# Antibody Fv variants against the uvp1 recombinase catalytic domain

The target was the resolvase/invertase-type recombinase catalytic domain of Escherichia coli protein uvp1.

Target sequence: MIIGYARKSTHLQDVTHQVDELTKAGCEQIYHEQISRGGSKRAKNGAPELENCLKALREGDTLVVWALDRLGGSLSQVITLLDDLKKRGITFIAIKDRIDTSAPVIGEIYTHLMAIFSNFERNRNIERTRSGLAAARARG

Starting Fv, with heavy (HC) and light (LC) chains each numbered sequentially: VH: QVQLVQSGAEVKKPGASVKVSCKAFGYPFTRGSIHWVRQAPGQGLEWVGWIGVAFGLAKYAQKFQGRVTMTRDTSISTAYMELSRLRSDDTAVYYCARIEPGKKLRAFAVWGQGTMVTVSS VL: DIQMTQSPSSVSASVGDRVTIACRASQDIDDGLNWYQQRPGKAPQLLIYAADNLQSGVPSRFSGSGSGTDFTLTINSLQPEDFATYYCQQDRYVPTTFGGGTKLEIK

Backbone model:
Amino acid sequence: MIIGYARKSTHLQDVTHQVDELTKAGCEQIYHEQISRGGSKRAKNGAPELENCLKALREGDTLVVWALDRLGGSLSQVITLLDDLKKRGITFIAIKDRIDTSAPVIGEIYTHLMAIFSNFERNRNIERTRSGLAAARARG
Amino acid sequence: QVQLVQSGAEVKKPGASVKVSCKAFGYPFTRGSIHWVRQAPGQGLEWVGWIGVAFGLAKYAQKFQGRVTMTRDTSISTAYMELSRLRSDDTAVYYCARIEPGKKLRAFAVWGQGTMVTVSS
Amino acid sequence: DIQMTQSPSSVSASVGDRVTIACRASQDIDDGLNWYQQRPGKAPQLLIYAADNLQSGVPSRFSGSGSGTDFTLTINSLQPEDFATYYCQQDRYVPTTFGGGTKLEIK
Repeated sequence: MIIGYARKSTHLQDVTHQVDELTKAGCEQIYHEQISRGGSKRAKNGAPELENCLKALREGDTLVVWALDRLGGSLSQVITLLDDLKKRGITFIAIKDRIDTSAPVIGEIYTHLMAIFSNFERNRNIERTRSGLAAARARG
Repeated sequence: QVQLVQSGAEVKKPGASVKVSCKAFGYPFTRGSIHWVRQAPGQGLEWVGWIGVAFGLAKYAQKFQGRVTMTRDTSISTAYMELSRLRSDDTAVYYCARIEPGKKLRAFAVWGQGTMVTVSS
Repeated sequence: DIQMTQSPSSVSASVGDRVTIACRASQDIDDGLNWYQQRPGKAPQLLIYAADNLQSGVPSRFSGSGSGTDFTLTINSLQPEDFATYYCQQDRYVPTTFGGGTKLEIK
């Protein structure tokens, strides 16, 4: 089965555009986060439709999103999700980002993502070390 | 009306290949997938594999891995299944089928009429 | 692979009878069970999906029940056009697999 997932951005028409693109991409089911007009937003950081989508996925399925950033969260969370999908035998496609885990050079895609992740972690460690050194110097 | 129309019956010798076509009508062909299921004479149904039409991604049952290739031509709304190195036990009716998009079901809602493939020496 | 066992393999019944066909999965498939009718010389047609959901255009005399490993197709008030072979199918695990079929014959 080909299953799509869409998530609202800051633009009101973005969900409609994603659903159109996911339909063109051949998605047989499409999950999207609900647009709430209530006084309070129930899930400030939650993605209940993503959870429903991940539960619906089975080995041999394809998960399609418009872009990686529609999954939300950190890069490390996205990489963890992609690794879980691979272990489950689920193909992943991000249309805008041109990511396709079924591609003949899937090892190249994985290596590219790990290199990006390593650069993020290296930069974060440098910032933590500089902040720690600055705090130590200030204490004297 | 959503409809799948398959190519005509084929008679082949052992060791040959057969390519069965499945033409889709009444819906955007790139929306969804085409599954292939076969039925030997007097026997039950056996899933062969499927192809996602938009991206051309195919997956096959382990039994057929290495002998089957599923493709499609989106310009003529047609899916294909090619089975190579044919044996007498490949004699069967081959069906294409699809899941109905927009519903939360995985059942085969639409079937082609079937293509009889006979493998005999 | 998930083995699907249908029983009985054939059944004879009269018009107006109630017929029950059983399908058992070799492991828990939740509600991932579908039923098909195949008339002689024809392609299968979907009757029931997700254990108990009637497909559009299928007469209400057909019903499905069950979950887990044990499932049942029931035909109430059998009609002459119900003379066919019935197959169950699990769609929870890859590869999707079918039962051996139940041939319904009219006396």

All structures and binding effects were computed rather than measured, and may be mistaken.

## The LC CDR3 edge

Variant 1 made the swap LC p.Val94Phe and came out ahead of the start in the prediction. Valine had rested against target Glu59, while phenylalanine also covered Gly60 in the same loop. Glycine leaves its backbone exposed, which plausibly suited a flat ring. HC Lys59 also gained a hydrogen bond to the target Gly89 backbone. This variant became the current lead.

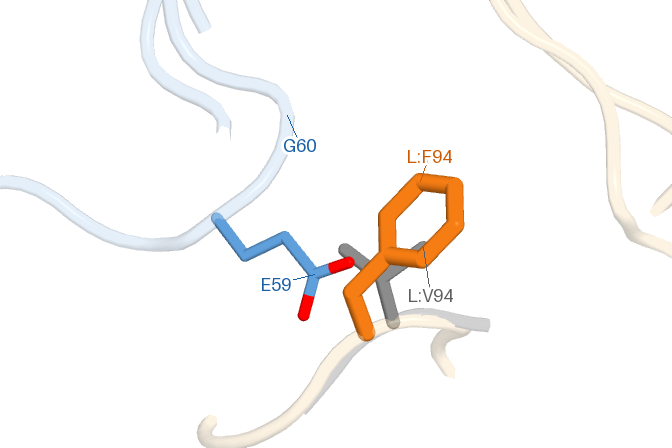
LC p.Val94Phe beside target Glu59 and Gly60, with the old side chain gray, the new one orange and target residues blue. The close-ups each come from a single predicted structure, whose polar contacts are dashed; the description keeps to bonds found in a majority of the models.

## The HC loops around target residues 23 to 31

Variant 2 combined HC p.Arg31Gln, p.Gly32Met and p.Lys104Met, and was predicted to impair binding severely. In the current lead, HC Arg31 lay against target Thr23, HC Gly32 formed a backbone-to-backbone hydrogen bond with target Gly26, and HC Lys104 lay along target Gln29 and Tyr31. The variant could not be placed reliably, so its contacts were unknown. A side chain at HC 32 may have obstructed the close backbone approach, but that swap was not isolated.

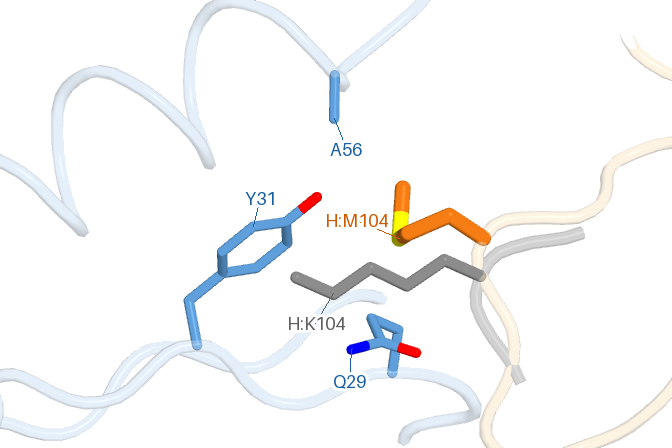
HC p.Lys104Met with target Gln29, Tyr31 and Ala56.

Variant 3, HC p.Phe55Leu with p.Pro101Tyr, fell behind the current lead in the prediction. In CDR2, HC Phe55 had spanned target Ala25 and Ile93, whereas leucine reached only Ala25. HC Tyr101 merely grazed target Glu28, as the proline had. HC Leu57 shifted from target Ser102 to Ile93, and HC Lys59 traded its bond to the target Gly89 backbone for one to Asp61. Reduced hydrophobic coverage was a possible cause, though either swap could have contributed.

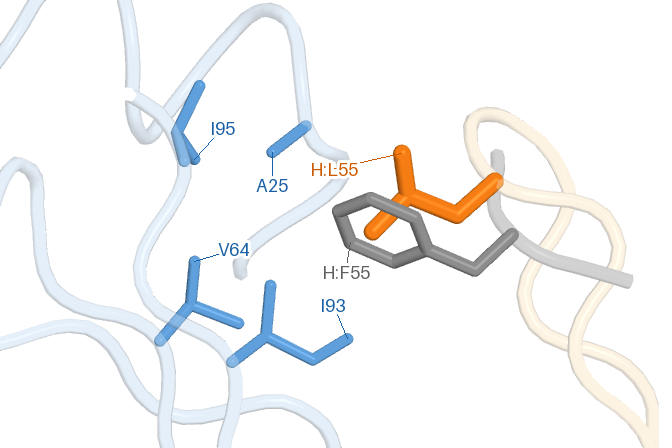
HC p.Phe55Leu with target Ala25, Val64, Ile93 and Ile95.

Variant 4 paired HC p.Gly52Phe with p.Pro101Leu and was predicted to be harmless but no better, leaving the current lead in place. HC Gly52 had scarcely reached target Ile2, while the ring met Ile2, Gly26, Thr62 and Val64. HC Leu101 also sat closer to target Glu28. However, HC Ala54 and Phe55 lost target Ala25, and HC Leu57 lost target Ser102, so the new packing may have been offset by displaced neighbours.

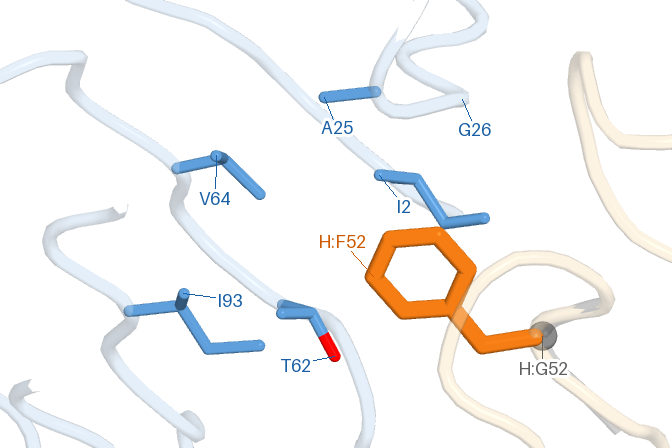
HC p.Gly52Phe among target Ile2, Ala25, Gly26, Thr62, Val64 and Ile93.

## The HC CDR3 tip and the target loop at residues 58 to 60

Variant 5 carried HC p.Lys104Gly alone, which was predicted to be harmful. The lysine's packing against target Gln29 and Tyr31 gave way to a backbone hydrogen bond with Gln29. LC Asp91 gained a salt bridge to target Arg58, but HC Trp50 and Ile99 lost target Met1, and HC Lys59 lost its bond to target Thr91. The new interactions apparently did not repay these losses.

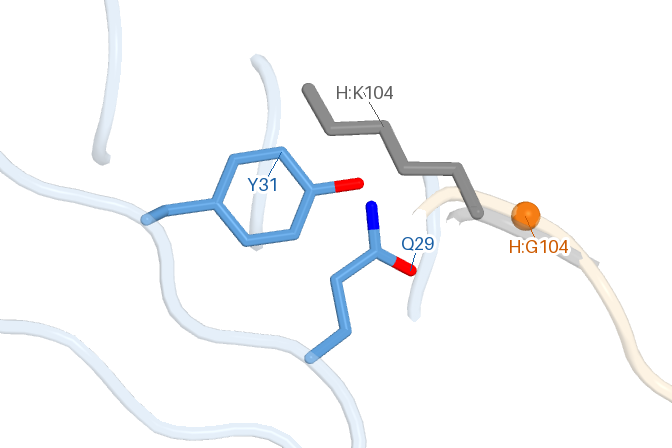
HC p.Lys104Gly beside target Gln29 and Tyr31.

Variant 6 joined HC p.Lys104Thr to LC p.Phe94Gln and came out behind in the prediction. Threonine kept no stable hold where lysine had met target Gln29 and Tyr31, and neighbouring HC Lys103 lost its backbone bond to Gln29. Glutamine only skimmed target Glu59 and Gly60, which the ring had covered. Both swaps gave up nonpolar contact surface, a likely reason for the decline.

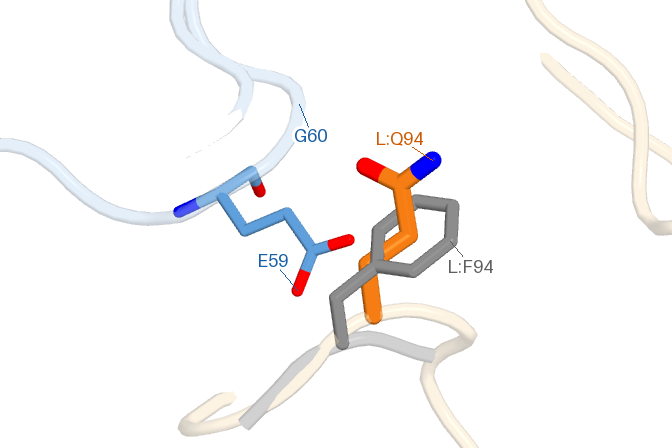
LC p.Phe94Gln beside target Glu59 and Gly60.

Variant 7 combined HC p.Lys103Thr, HC p.Lys104Gly and LC p.Gly32Asp, and was predicted to improve binding. LC 32, previously without a stable contact, now formed a salt bridge from CDR1 to target Arg58. The backbone bond to target Gln29 passed from HC 103 to HC Gly104, leaving HC Thr103 only brushing the target. HC Phe55 gained target Val64, HC Ile99 gained target Glu28, and HC Lys59 bonded to the target Asp61 backbone.

An acid plausibly suited target Arg58, which lay close to the positive HC Arg106 and LC Arg92. Because HC p.Lys104Gly alone had fallen behind, the gain seemed to need at least one of its partners. All three swaps were carried forward in the current lead.

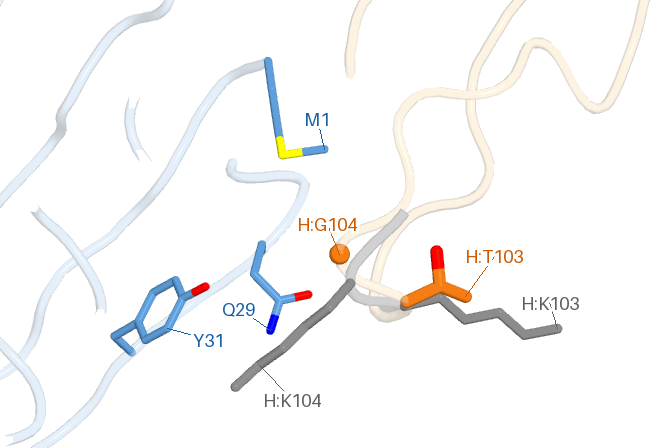
HC p.Lys104Gly and p.Lys103Thr with target Met1, Gln29 and Tyr31.

Variant 8, HC p.Lys59Asn with LC p.Phe94Tyr, was predicted to impair binding. The lysine had hydrogen-bonded to target Thr91 and the backbones of Gly60 and Asp61, but the shorter asparagine kept only Gly60. Tyrosine preserved the ring's contacts and added a bond to the target Met1 backbone, while HC CDR3 picked up target Lys41 and Arg42. Losing the lysine's reach may have outweighed those gains, although the tyrosine could also have carried a cost.

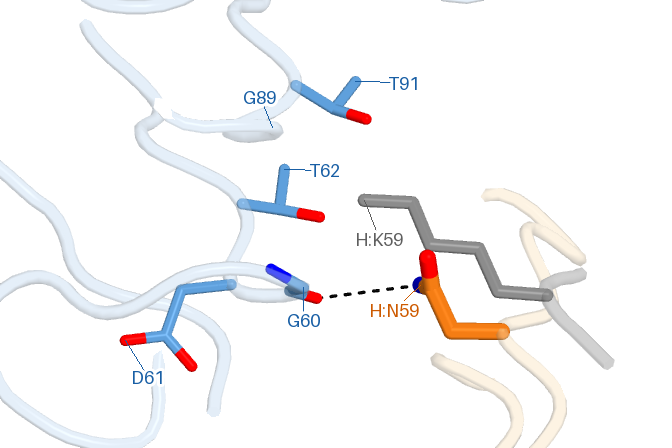
HC p.Lys59Asn with target Gly60, Asp61, Thr62, Gly89 and Thr91.

Variant 9 restored two lysines through HC p.Thr103Lys and p.Gly104Lys and added LC p.Phe94Tyr; it trailed the current lead in the prediction. HC Lys104 regained its packing with target Gln29 and Tyr31, while contacts at HC 103 and LC 94 were unchanged. The contacts that HC Phe55, Lys59 and Ile99 had gained in variant 7 disappeared, suggesting that the CDR3 tip influenced how the wider HC surface sat. The tyrosine, shared with variant 8, remained another possible cause.

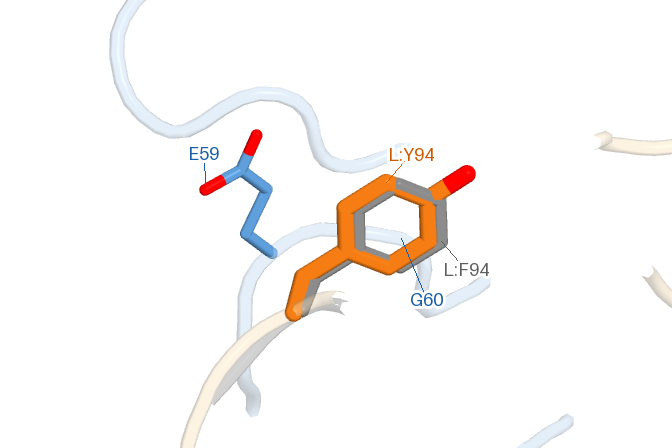
LC p.Phe94Tyr beside target Glu59 and Gly60.

## HC CDR1 and CDR2 at the end of the target helix

Variant 10 introduced HC p.Gly32Tyr and p.Ala54Leu, and came out far behind in the prediction. The small original residues had sat close to the target, with HC Gly32 bonded to the target Gly26 backbone and HC Ala54 against target Ala25. No dependable complex emerged for the variant. Crowding was a reasonable inference, consistent with variant 2, but either larger side chain could have caused it.

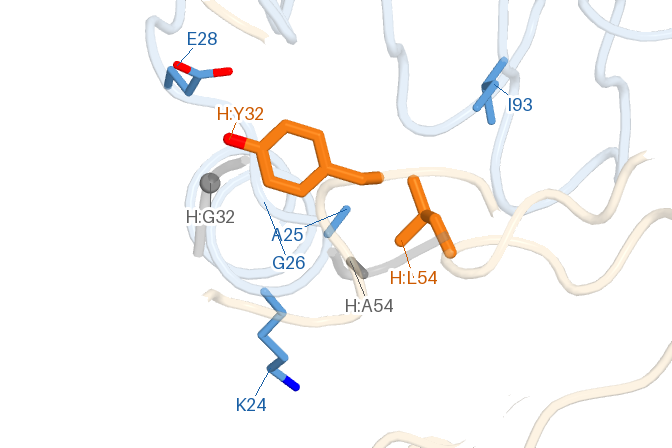
HC p.Ala54Leu and p.Gly32Tyr with target Lys24, Ala25, Gly26, Glu28 and Ile93.

Variant 11 brought together HC p.Phe29Ile, p.Arg31Asp and p.Glu100Arg, a set predicted to be harmful. Where HC Arg31 had leaned on target Thr23, the short aspartate made only glancing contact with Thr23, Lys24 and Gly26. HC Ile99 lost target Met1 and Glu28, although HC Leu57 gained target Ile93 and Asp100. HC 29 and 100 had no lasting target contact before or after, so the contacts did not explain any part they played.

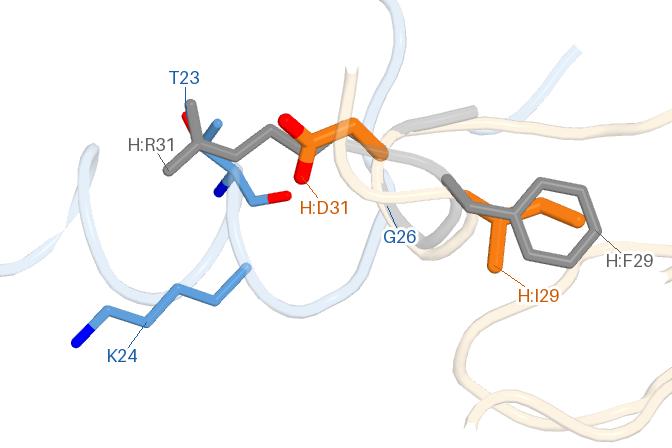
HC p.Arg31Asp and p.Phe29Ile with target Thr23, Lys24 and Gly26.

Variant 12, HC p.Ser33Glu with p.Ala54Thr, was predicted to be very harmful. HC Ser33 had held target Glu28 through both backbone and side-chain hydrogen bonds, and HC Ala54 had touched target Ala25. The new arrangement was too uncertain to assign contacts. Glutamate would have put a negative charge beside target Glu28, and branched threonine may have crowded the helix end, but neither explanation was tested separately.

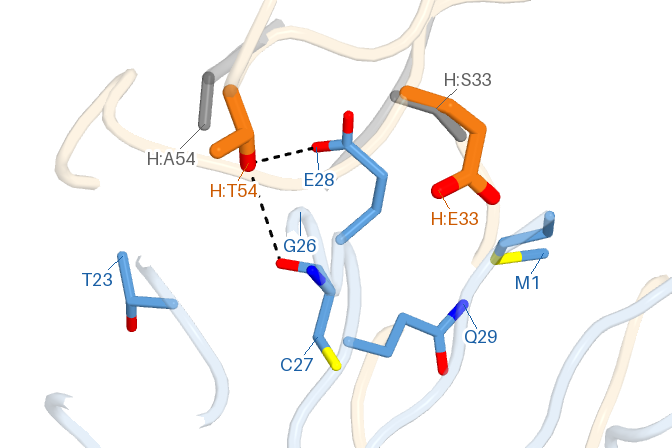
HC p.Ala54Thr and p.Ser33Glu, with the old binder laid onto the new pose, near target Met1, Thr23, Gly26, Cys27, Glu28 and Gln29.

## HC CDR2 over the target strands

Variant 13 made the single swap HC p.Trp50Met and came out about level in the prediction, so the current lead stayed. Tryptophan had lain against target Met1 and Ile2, whereas methionine found no steady partner. New contacts may have compensated: HC Leu57 met target Thr91, HC Lys59 bonded to target Thr62, and HC Pro101 settled against target Glu28.

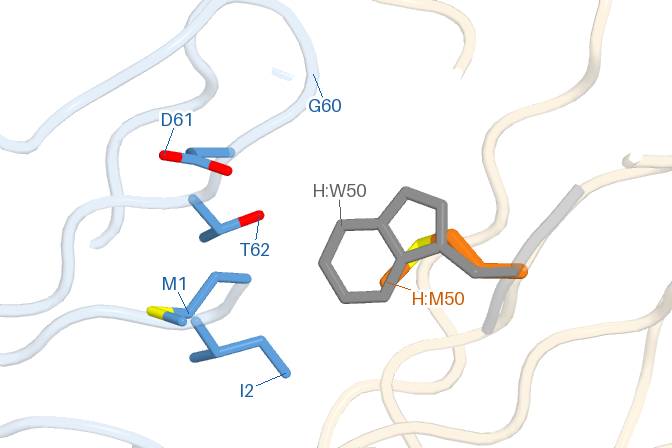
HC p.Trp50Met with target Met1, Ile2, Gly60, Asp61 and Thr62.

Variant 14 paired HC p.Arg31Glu with p.Gly52Tyr and was predicted to be slightly helpful. HC Glu31 kept the contact with target Thr23 and added Lys24, a compatible charge, though no salt bridge was modelled. Where glycine had hardly met target Ile2, HC Tyr52 nestled among target Ile2, Ala25, Thr62, Val64 and Ile93 and hydrogen-bonded to the Ala25 backbone.

HC Phe55 lost target Ala25 and Val64, so, as in variant 4, the ring seemed partly to replace existing packing. Its hydrogen bond might explain the difference from phenylalanine, but the partner swaps also differed. Both swaps joined the current lead.

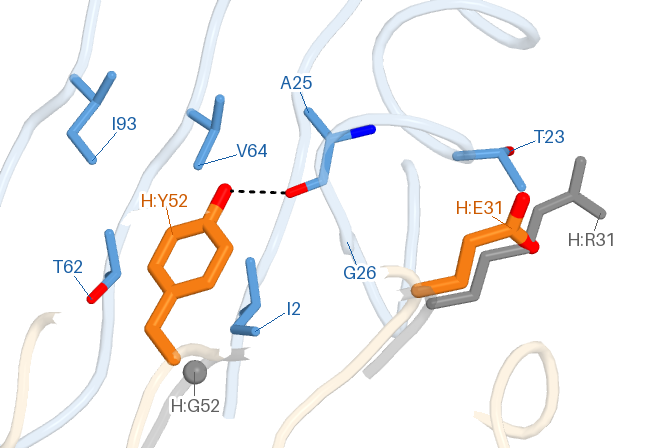
HC p.Gly52Tyr and p.Arg31Glu with target Ile2, Thr23, Ala25, Gly26, Thr62, Val64 and Ile93.

Variant 15 combined HC p.Trp50Phe, HC p.Leu57His and LC p.Asp32Tyr, and fell behind in the prediction. HC Phe50 lost the tryptophan's contacts with target Met1 and Ile2 and its bond to the Gly60 backbone. HC His57 hydrogen-bonded to target Asp100 and Ser102, which leucine had only brushed. LC Tyr32 lay against target Arg58 without the salt bridge. Since losing the tryptophan had been tolerated in variant 13, the missing charge was a plausible cause, though it was not isolated.

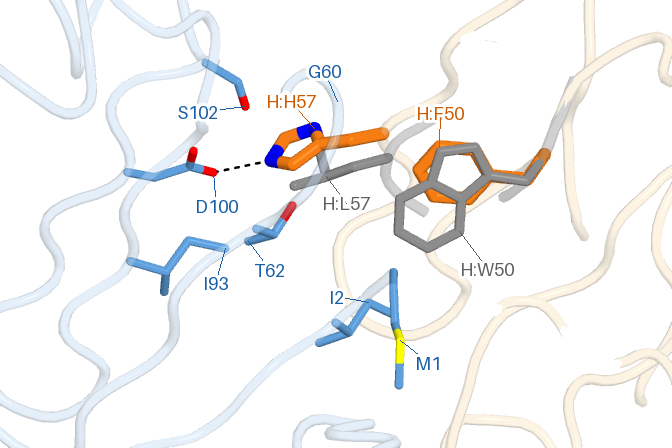
HC p.Leu57His and p.Trp50Phe with target Met1, Ile2, Gly60, Thr62, Ile93, Asp100 and Ser102.

## The interface as a whole

Variant 14 was the best design overall and came out far ahead of the start in the prediction, with a confidently modelled interface. It carried HC p.Arg31Glu, p.Gly52Tyr, p.Lys103Thr and p.Lys104Gly, together with LC p.Gly32Asp and p.Val94Phe.

Final Fv: VH: QVQLVQSGAEVKKPGASVKVSCKAFGYPFTEGSIHWVRQAPGQGLEWVGWIYVAFGLAKYAQKFQGRVTMTRDTSISTAYMELSRLRSDDTAVYYCARIEPGTGLRAFAVWGQGTMVTVSS VL: DIQMTQSPSSVSASVGDRVTIACRASQDIDDDLNWYQQRPGKAPQLLIYAADNLQSGVPSRFSGSGSGTDFTLTINSLQPEDFATYYCQQDRYFPTTFGGGTKLEIK

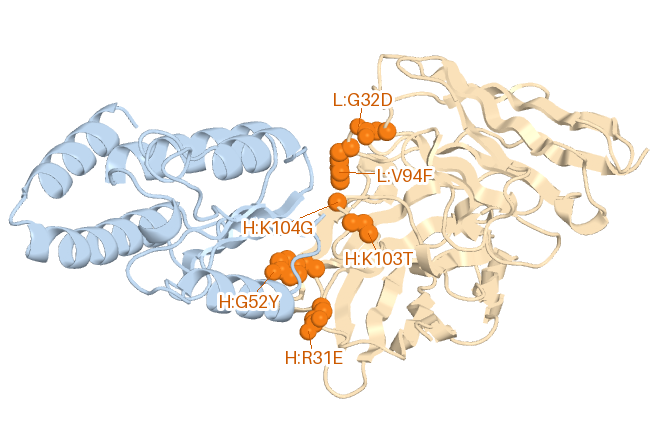
The whole final complex, with the target pale blue, the binder pale orange and side chains that differ from the start as orange spheres.

The predictions favored a close backbone approach to target Gly26, Glu28 and Gln29, made by HC Gly32, Ser33, Gly102 and Gly104, with a small HC Ala54 beside target Ala25. Over the largely hydrophobic strand surface, they favored aromatic HC Tyr52 and Phe55, the tyrosine modestly and alongside HC Glu31. Around target residues 58 to 61, they favored an acid at LC 32 and phenylalanine at LC 94, the only gain isolated by a single swap. Long, basic HC Lys59 and Arg106 supplied polar contacts there, although the arginine was never varied. HC 50 tolerated methionine.

The predictions weighed most heavily against combinations that enlarged HC 32, 33 or 54, including one that placed an acid next to target Glu28. They also disfavored variants that shortened HC Lys59, removed the ring at HC 55, or replaced LC Phe94 or Asp32. Glycine at HC 104 was disfavored alone, and favored only in company with HC Thr103 and LC Asp32.